Designing a minibinder against a Massilia DUF4265 domain-containing protein

The binder covers a surface of strands and adjoining loops on the target, a DUF4265 domain-containing protein from Massilia. Aromatic and aliphatic side chains lie there among a few charged ones, and the 67-residue binder meets them mainly with its first and third helices.

Target sequence: MNYKKTVIDVCIREDAVAPVFENLPAFDLGNHTYELLASPGLALNLAKGDIIDITEPGKPAVIVRRGGNFCIQIYADDISDDDINALDHALSIQLHGSVDGRFGGSIAISIPASAGMDKVAELLDPFTARTGHPWYFCNIYKNFENFDDDTLLDWWR

Starting binder: DAREEFIKDMNEALDDGDKLIIEHKDDSKEEQLKEAMKLVSEYKKEGYPSSVVETLKQYLLSVILSN

A model of the two together, with the target as the first chain:
Amino acid sequence: MNYKKTVIDVCIREDAVAPVFENLPAFDLGNHTYELLASPGLALNLAKGDIIDITEPGKPAVIVRRGGNFCIQIYADDISDDDINALDHALSIQLHGSVDGRFGGSIAISIPASAGMDKVAELLDPFTARTGHPWYFCNIYKNFENFDDDTLLDWWR
Amino acid sequence: DAREEFIKDMNEALDDGDKLIIEHKDDSKEEQLKEAMKLVSEYKKEGYPSSVVETLKQYLLSVILSN
Repeated sequence: MNYKKTVIDVCIREDAVAPVFENLPAFDLGNHTYELLASPGLALNLAKGDIIDITEPGKPAVIVRRGGNFCIQIYADDISDDDINALDHALSIQLHGSVDGRFGGSIAISIPASAGMDKVAELLDPFTARTGHPWYFCNIYKNFENFDDDTLLDWWR
Repeated sequence: DAREEFIKDMNEALDDGDKLIIEHKDDSKEEQLKEAMKLVSEYKKEGYPSSVVETLKQYLLSVILSN
């Protein structure tokens, strides 16, 4: 079966006057389920390849199955196109990852979790040293809203 | 940490957007849009990250134009 590629709205904040969304490319799997084709730059706890259910579009997506990628986000407006392209190239060659998108002030990255967290840090820490911009895992923590709580999930083990 | 600051800035902007929507809910769409673009311009002028400014703008436009 060939799934239709579309753009979906993923809720990033529900407790407002109205929900706030991020647009993401996805395969439409039917029955309000989608496979993400890109890691988000704003939404947390999601990554490229995840199967999600958005039966309630004004609520956070429900993860049906994780796709096996880490989502990394970098928050910076001042990274040049050349630096982004070099980062994307290094991710692709070294870790089979990619830069999935740039929405000013936010860069979304996917890396297969099979690469391991140490290899992710080995690639990304030099980028931080050169640019001054930290990078963050965005789909490994149990409590994304509490920055003092570093309790890990276990889906990649 | 930069993620914490980014999320704080985003929530501040969206909270101000909500206040604007509530305060102006009985105004014409044209007046609501005028106030929305004024708020967006203030955030841009103050140097907030461009994704924060654009998210605020898209949120306000979505809410106002769907009413």

Every structure and outcome here is computed, so statements about binding are predictions from a modeled interface, not measurements. Each variant is built on the best design so far, called the working design, and compared with it. Mutations always refer to the binder.

Variant 1. N11F/P49F changes binder Asn11, which hydrogen-bonds from helix 1 to target Arg13, and the loop residue Pro49, which grazes target Asp77. The pair ranks far worse. No reliable complex emerges, so the new contacts are unknown. Bulky rings may suit neither charged neighbor, but the two effects cannot be separated here.

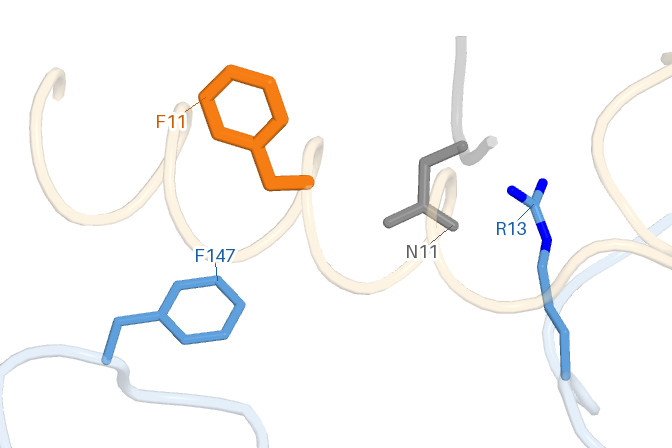
N11F overlaid on the earlier pose near target Arg13 and Phe147, with the old side chain gray, the new one orange and target residues blue. The close-ups each come from a single predicted structure, whose polar contacts are dashed; the discussion ignores those that don't recur across predictions.

Variant 2. S51A removes the hydroxyl from binder Ser51, a helix 3 residue resting against target Phe103. The mutation is predicted to be beneficial and enters the working design. Ala51 touches the same ring. A methyl group probably suits an aromatic surface better than a hydroxyl does, and alanine also favors helix formation.

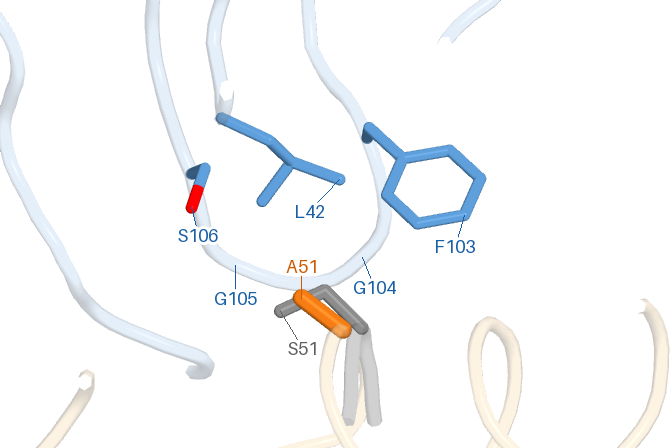
S51A beside target Leu42, Phe103 and Gly104.

Variant 3. F6W/I21Y enlarges two helix 1 residues: Phe6, which lies against target Leu42 and Tyr75, and Ile21, which meets target Val17. This variant ranks worse. Trp6 keeps Tyr75 but trades Leu42 for target Ser106, while Tyr21 stays on Val17. Binder Ala51 and Val63 pick up target Gly104 and Val17, respectively, and binder Ala2 loses target Pro134. The larger rings may shift the fit, though neither can be blamed individually.

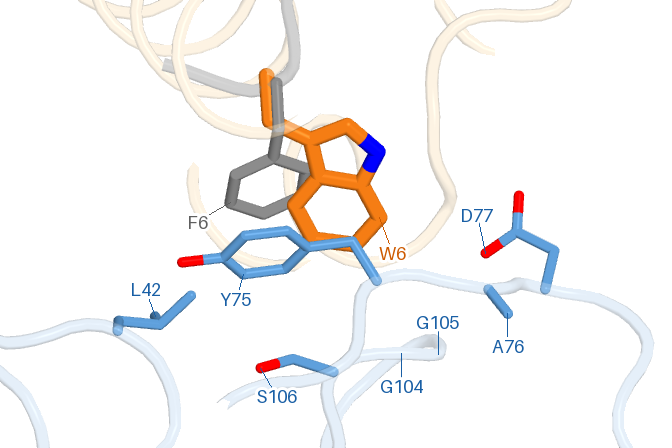
F6W among target Leu42, Tyr75 and Ser106.

Variant 4. D15Q takes the charge from binder Asp15, which forms a salt bridge from helix 1 to target Arg13. The predicted effect is neutral, and Asp15 stays. Gln15 only brushes the arginine, while binder Tyr59 gains a hydrogen bond to it. Either that bond compensates or the salt bridge contributes little.

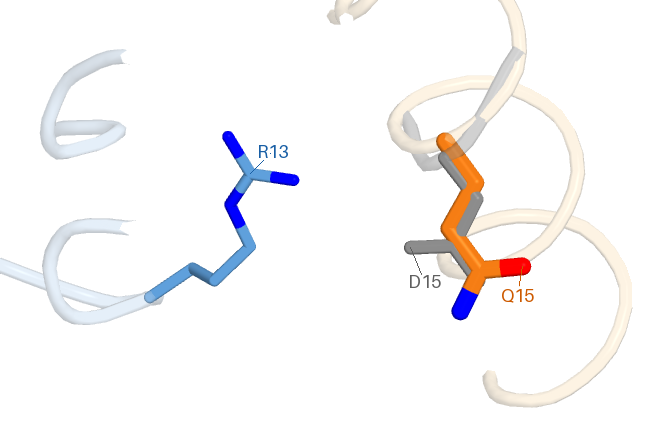
D15Q next to target Arg13.

Variant 5. I7Y puts a tyrosine in helix 1 in place of Ile7, whose only target contact is Phe147. The variant ranks better and becomes the working design. Tyr7 nestles against target Leu44, Tyr75 and Phe147, and hydrogen-bonds to target Gln73 and the backbone of Leu42. It appears to fill a hydrophobic recess while satisfying polar groups there, outweighing a new close approach between the like charges of binder Glu4 and target Asp148.

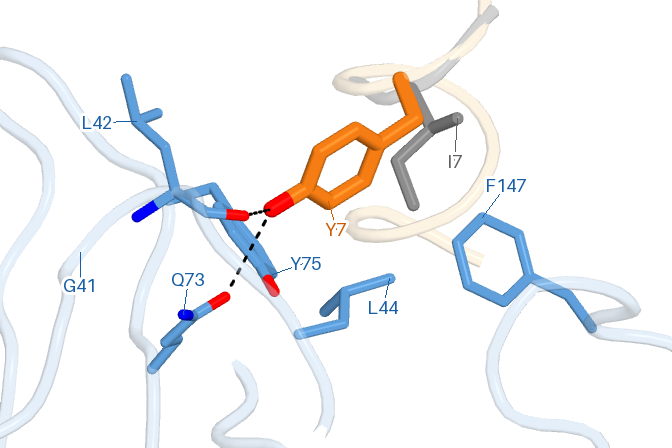
I7Y among target Leu42, Leu44, Gln73, Tyr75 and Phe147.

Variant 6. E54L replaces Glu54 in helix 3, which leans on target Phe103 in the starting model. The mutation is predicted to be strongly deleterious, and the binder cannot be placed with confidence. Leucine would seem a natural partner for a phenyl ring, so the known contacts do not explain this result.

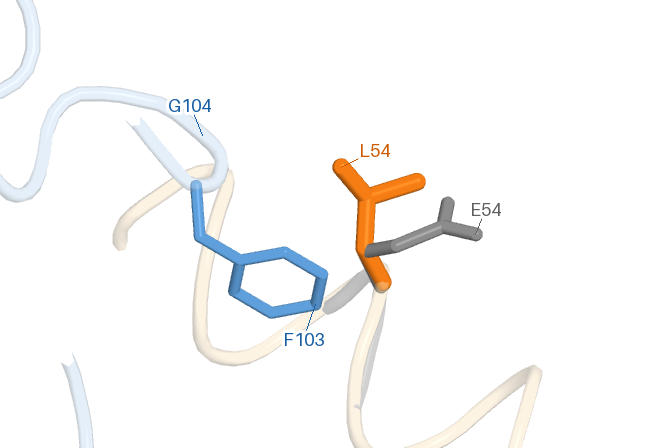
E54L overlaid on the earlier pose near target Phe103 and Gly104.

Variant 7. L14F introduces a ring at binder Leu14, which sits in helix 1 against target Arg13 and Val20. It ranks worse than the working design. Phe14 keeps both partners, binder Met10 reaches target Leu42, and binder Tyr59 hydrogen-bonds to Arg13. Nothing obvious is lost, so the cause is uncertain, but the rigid ring may fit this space less comfortably than leucine.

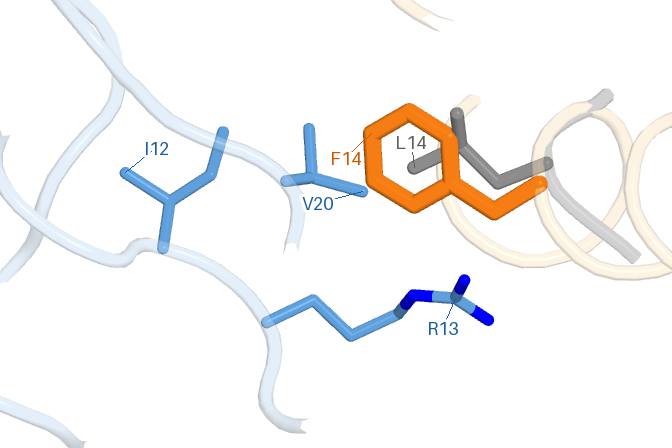
L14F beside target Ile12, Arg13 and Val20.

Variant 8. R3Q alters Arg3, near the start of helix 1, which contacts target Tyr75, Tyr136 and Phe147 and makes a backbone hydrogen bond with Tyr136. The change is predicted to be neutral, so the working design stands. Gln3 preserves these contacts and adds a hydrogen bond to Tyr75, and binder Asn11 again bonds to target Arg13 as it did at the start. The positive charge seems dispensable, and the added hydrogen bonds bring no evident gain.

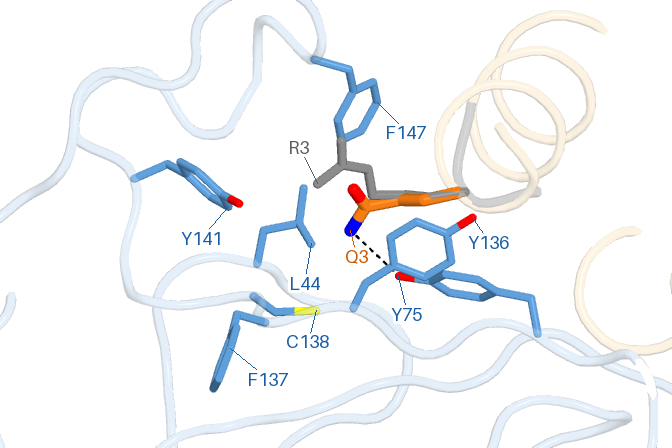
R3Q among target Tyr75, Tyr136 and Phe147.

Variant 9. R3Q/Y59W combines that same mutation with a change at Tyr59 in helix 3, which touches target Ala18 and Val20 and hydrogen-bonds to the Ala18 backbone. Together they rank better, and both enter the working design. Gln3 behaves as before. Trp59 spans target Val17, Ala18 and Val20 and hydrogen-bonds to the backbone at Ala18 and Pro19. Binder Asn11 bonds to target Arg13, and binder Asp18 comes close to the like-charged target Asp15. Since R3Q alone is neutral, the broader indole ring is the likely source of the gain, although it may need Gln3 alongside it.

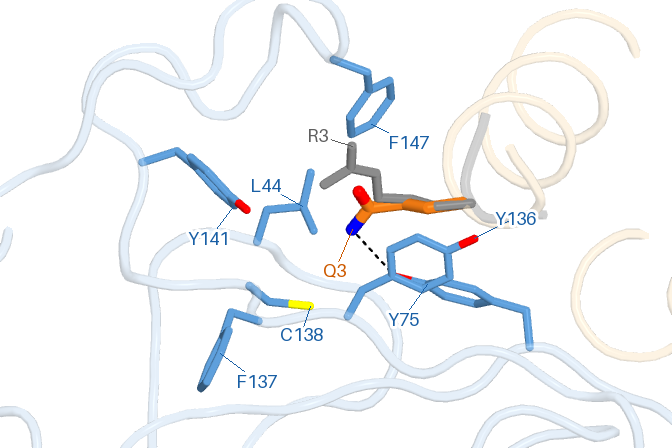
R3Q, one of this variant's two mutations, near target Tyr75, Tyr136 and Phe147.

Variant 10. L14N swaps binder Leu14, still lying against target Arg13 and Val20, for a polar residue of similar size. The prediction is strongly deleterious, with no trustworthy arrangement of the two chains. An amide is probably a poor cover for valine and the carbon stem of arginine. Taken with L14F, this suggests that both hydrophobicity and shape matter here.

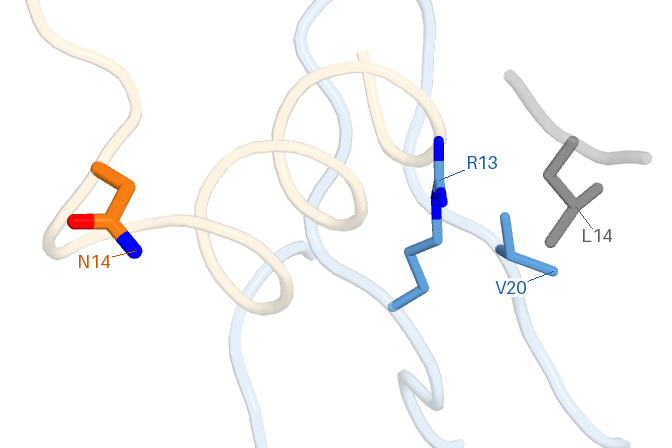
L14N overlaid on the earlier pose near target Arg13 and Val20.

Variant 11. N11W places an indole at binder Asn11, the hydrogen-bonding partner of target Arg13. It ranks far worse and yields no dependable complex. Both variants with an aromatic residue here fare badly, and this one isolates the position. A large ring may crowd the arginine as well as removing its polar partner.

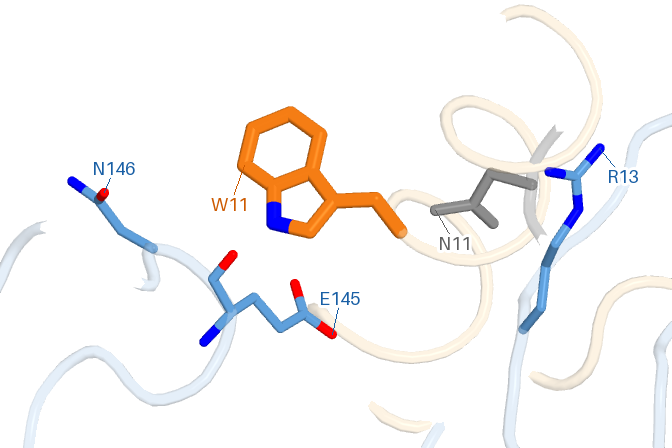
N11W overlaid on the earlier pose near target Arg13, Glu145 and Asn146.

Variant 12. Y7I restores the original isoleucine in place of binder Tyr7, which contacts target Leu44, Tyr75 and Phe147 and bonds to Gln73 and the Leu42 backbone. The reversal is predicted to be strongly deleterious, leaving the binder's placement uncertain. Isoleucine can supply neither the ring nor the hydroxyl. Yet earlier designs dock with Ile7, so the lost contacts do not fully explain the size of the drop.

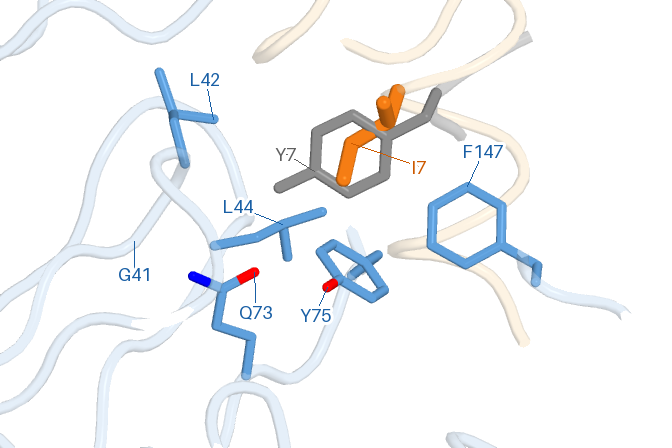
Y7I overlaid on the earlier pose among target Leu42, Leu44, Gln73, Tyr75 and Phe147.

Variant 13. D18S shortens binder Asp18 in helix 1, which forms a salt bridge with target Arg13, touches target Val17 and lies near target Asp15. The mutation is predicted to be neutral and is not carried forward. Ser18 hydrogen-bonds to target Asp15, while binder Trp59 and Val63 gain contacts with target Asp15 and Val17, respectively. Losing the salt bridge may be balanced by turning a repulsion into a hydrogen bond.

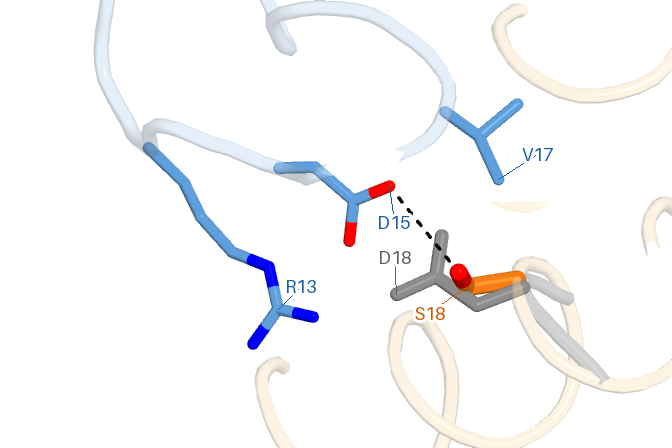
D18S beside target Arg13, Asp15 and Val17.

Variant 14. P49K puts a positive charge at binder Pro49, just before helix 3 and only marginally in contact with target Asp77. This variant ranks far worse, and its docking is unreliable. The nearby acid offers no apparent rescue. Proline may matter mainly because it constrains the loop leading into the helix.

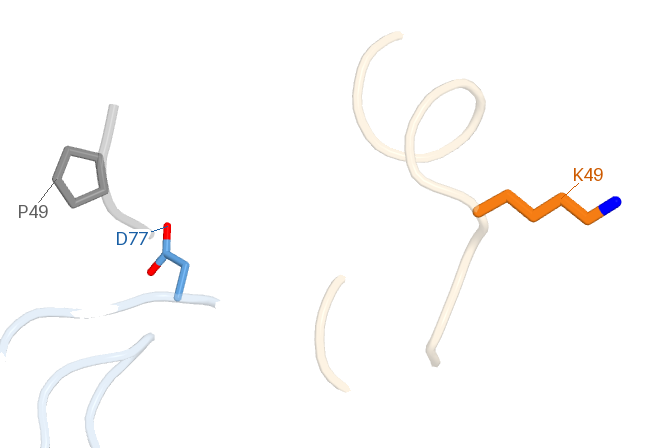
P49K overlaid on the earlier pose near target Asp77.

Variant 15. P49V tries a compact hydrophobic residue at the same proline, at the fringe of target Asp77. The predicted effect is deleterious, though less so than with lysine. Val49 meets target Gly105 and binder Gln58 reaches target Phe103, but binder Ala2 loses target Pro134 and binder Asn11 loses its bond to target Arg13. These distant changes suggest a shifted binder, consistent with a structural role for proline.

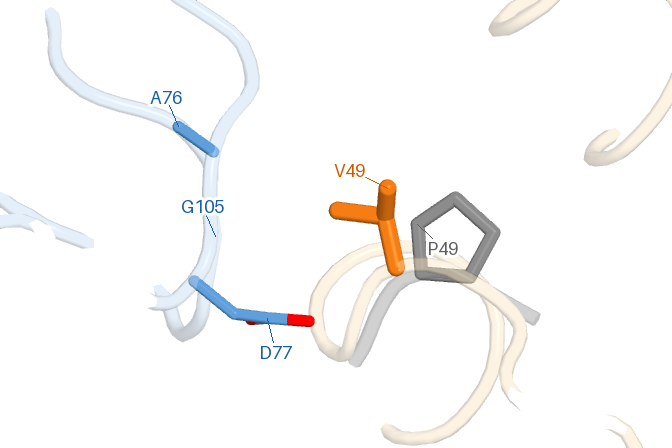
P49V near target Ala76, Asp77 and Gly105.

Variant 16. D18I makes binder Asp18 hydrophobic, altering the residue that sits among target Arg13, Asp15 and Val17. The result ranks worse. Ile18 touches only target Asp15, although binder Asn11 gains a backbone hydrogen bond with Arg13 and binder Gln58 meets target Phe103. Like serine, isoleucine gives up the salt bridge, but its side chain offers the neighboring carboxylate no hydrogen bond, which may explain the difference.

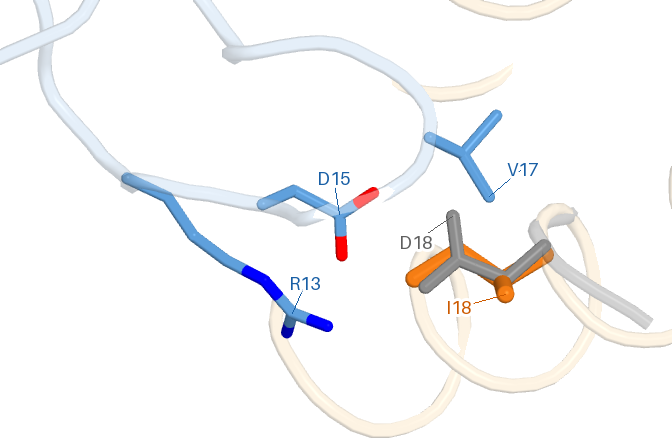
D18I beside target Arg13, Asp15 and Val17.

Variant 17. Y7V shrinks binder Tyr7, with its hydrogen bonds to target Gln73 and Leu42 and its contacts with Leu44, Tyr75 and Phe147. The mutation is predicted to be strongly deleterious, and no convincing complex is obtained. Like isoleucine, valine is presumably too short to fill the recess and cannot bond to its polar groups.

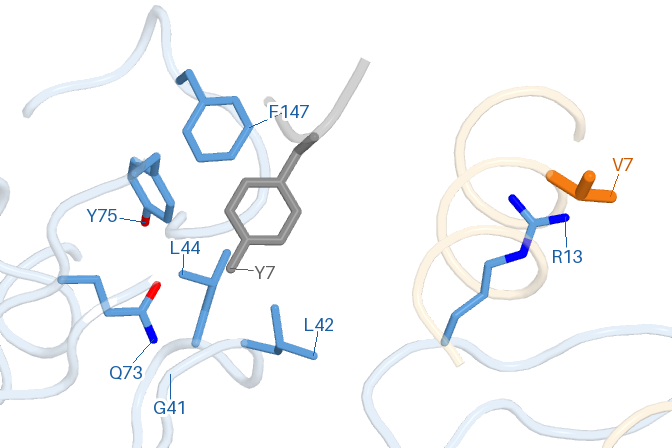
Y7V overlaid on the earlier pose among target Leu42, Leu44, Gln73, Tyr75 and Phe147.

The best design overall is variant 9, which carries R3Q/I7Y/S51A/Y59W. It ranks far better than the starting binder, and its interface is modeled with confidence.

Final binder: DAQEEFYKDMNEALDDGDKLIIEHKDDSKEEQLKEAMKLVSEYKKEGYPSAVVETLKQWLLSVILSN

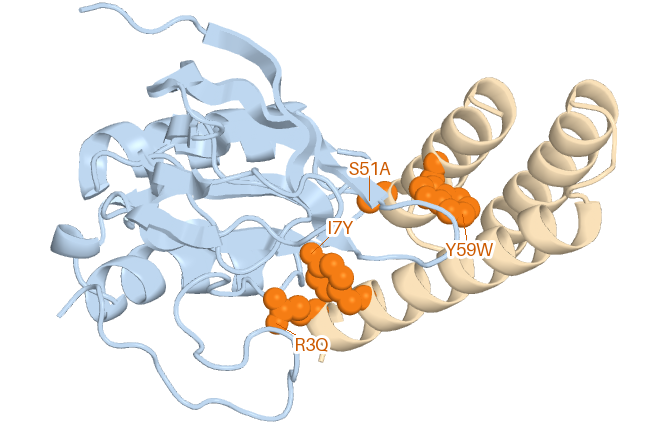
The final complex, with the target pale blue, the binder pale orange and side chains that differ from the start shown as orange spheres.

What this target appears to want is hydrophobic cover with well-placed hydrogen bonds. The predictions most clearly favor tyrosine at binder position 7, against target Leu44, Tyr75 and Phe147 and bonded to Gln73 and the Leu42 backbone. They also favor tryptophan at 59 across the target stretch from Val17 to Val20 (tested only with Gln3), alanine at 51 against target Phe103, and leucine at 14 against target Arg13 and Val20. Binder Phe6 and Ile21 add hydrophobic contacts, and position 3 accepts arginine or glutamine.

Around target Arg13, the predictions favor polar residues: asparagine at binder position 11, aspartate or glutamine at 15, and aspartate or serine at 18. Either salt bridge can be given up singly for a suitable polar replacement. They also favor keeping binder Pro49 and Glu54, although neither has a notable contact in the final model. The changes they weigh against are isoleucine or valine at 7, large rings at 11, phenylalanine or asparagine at 14, isoleucine at 18, and enlarging positions 6 and 21 together.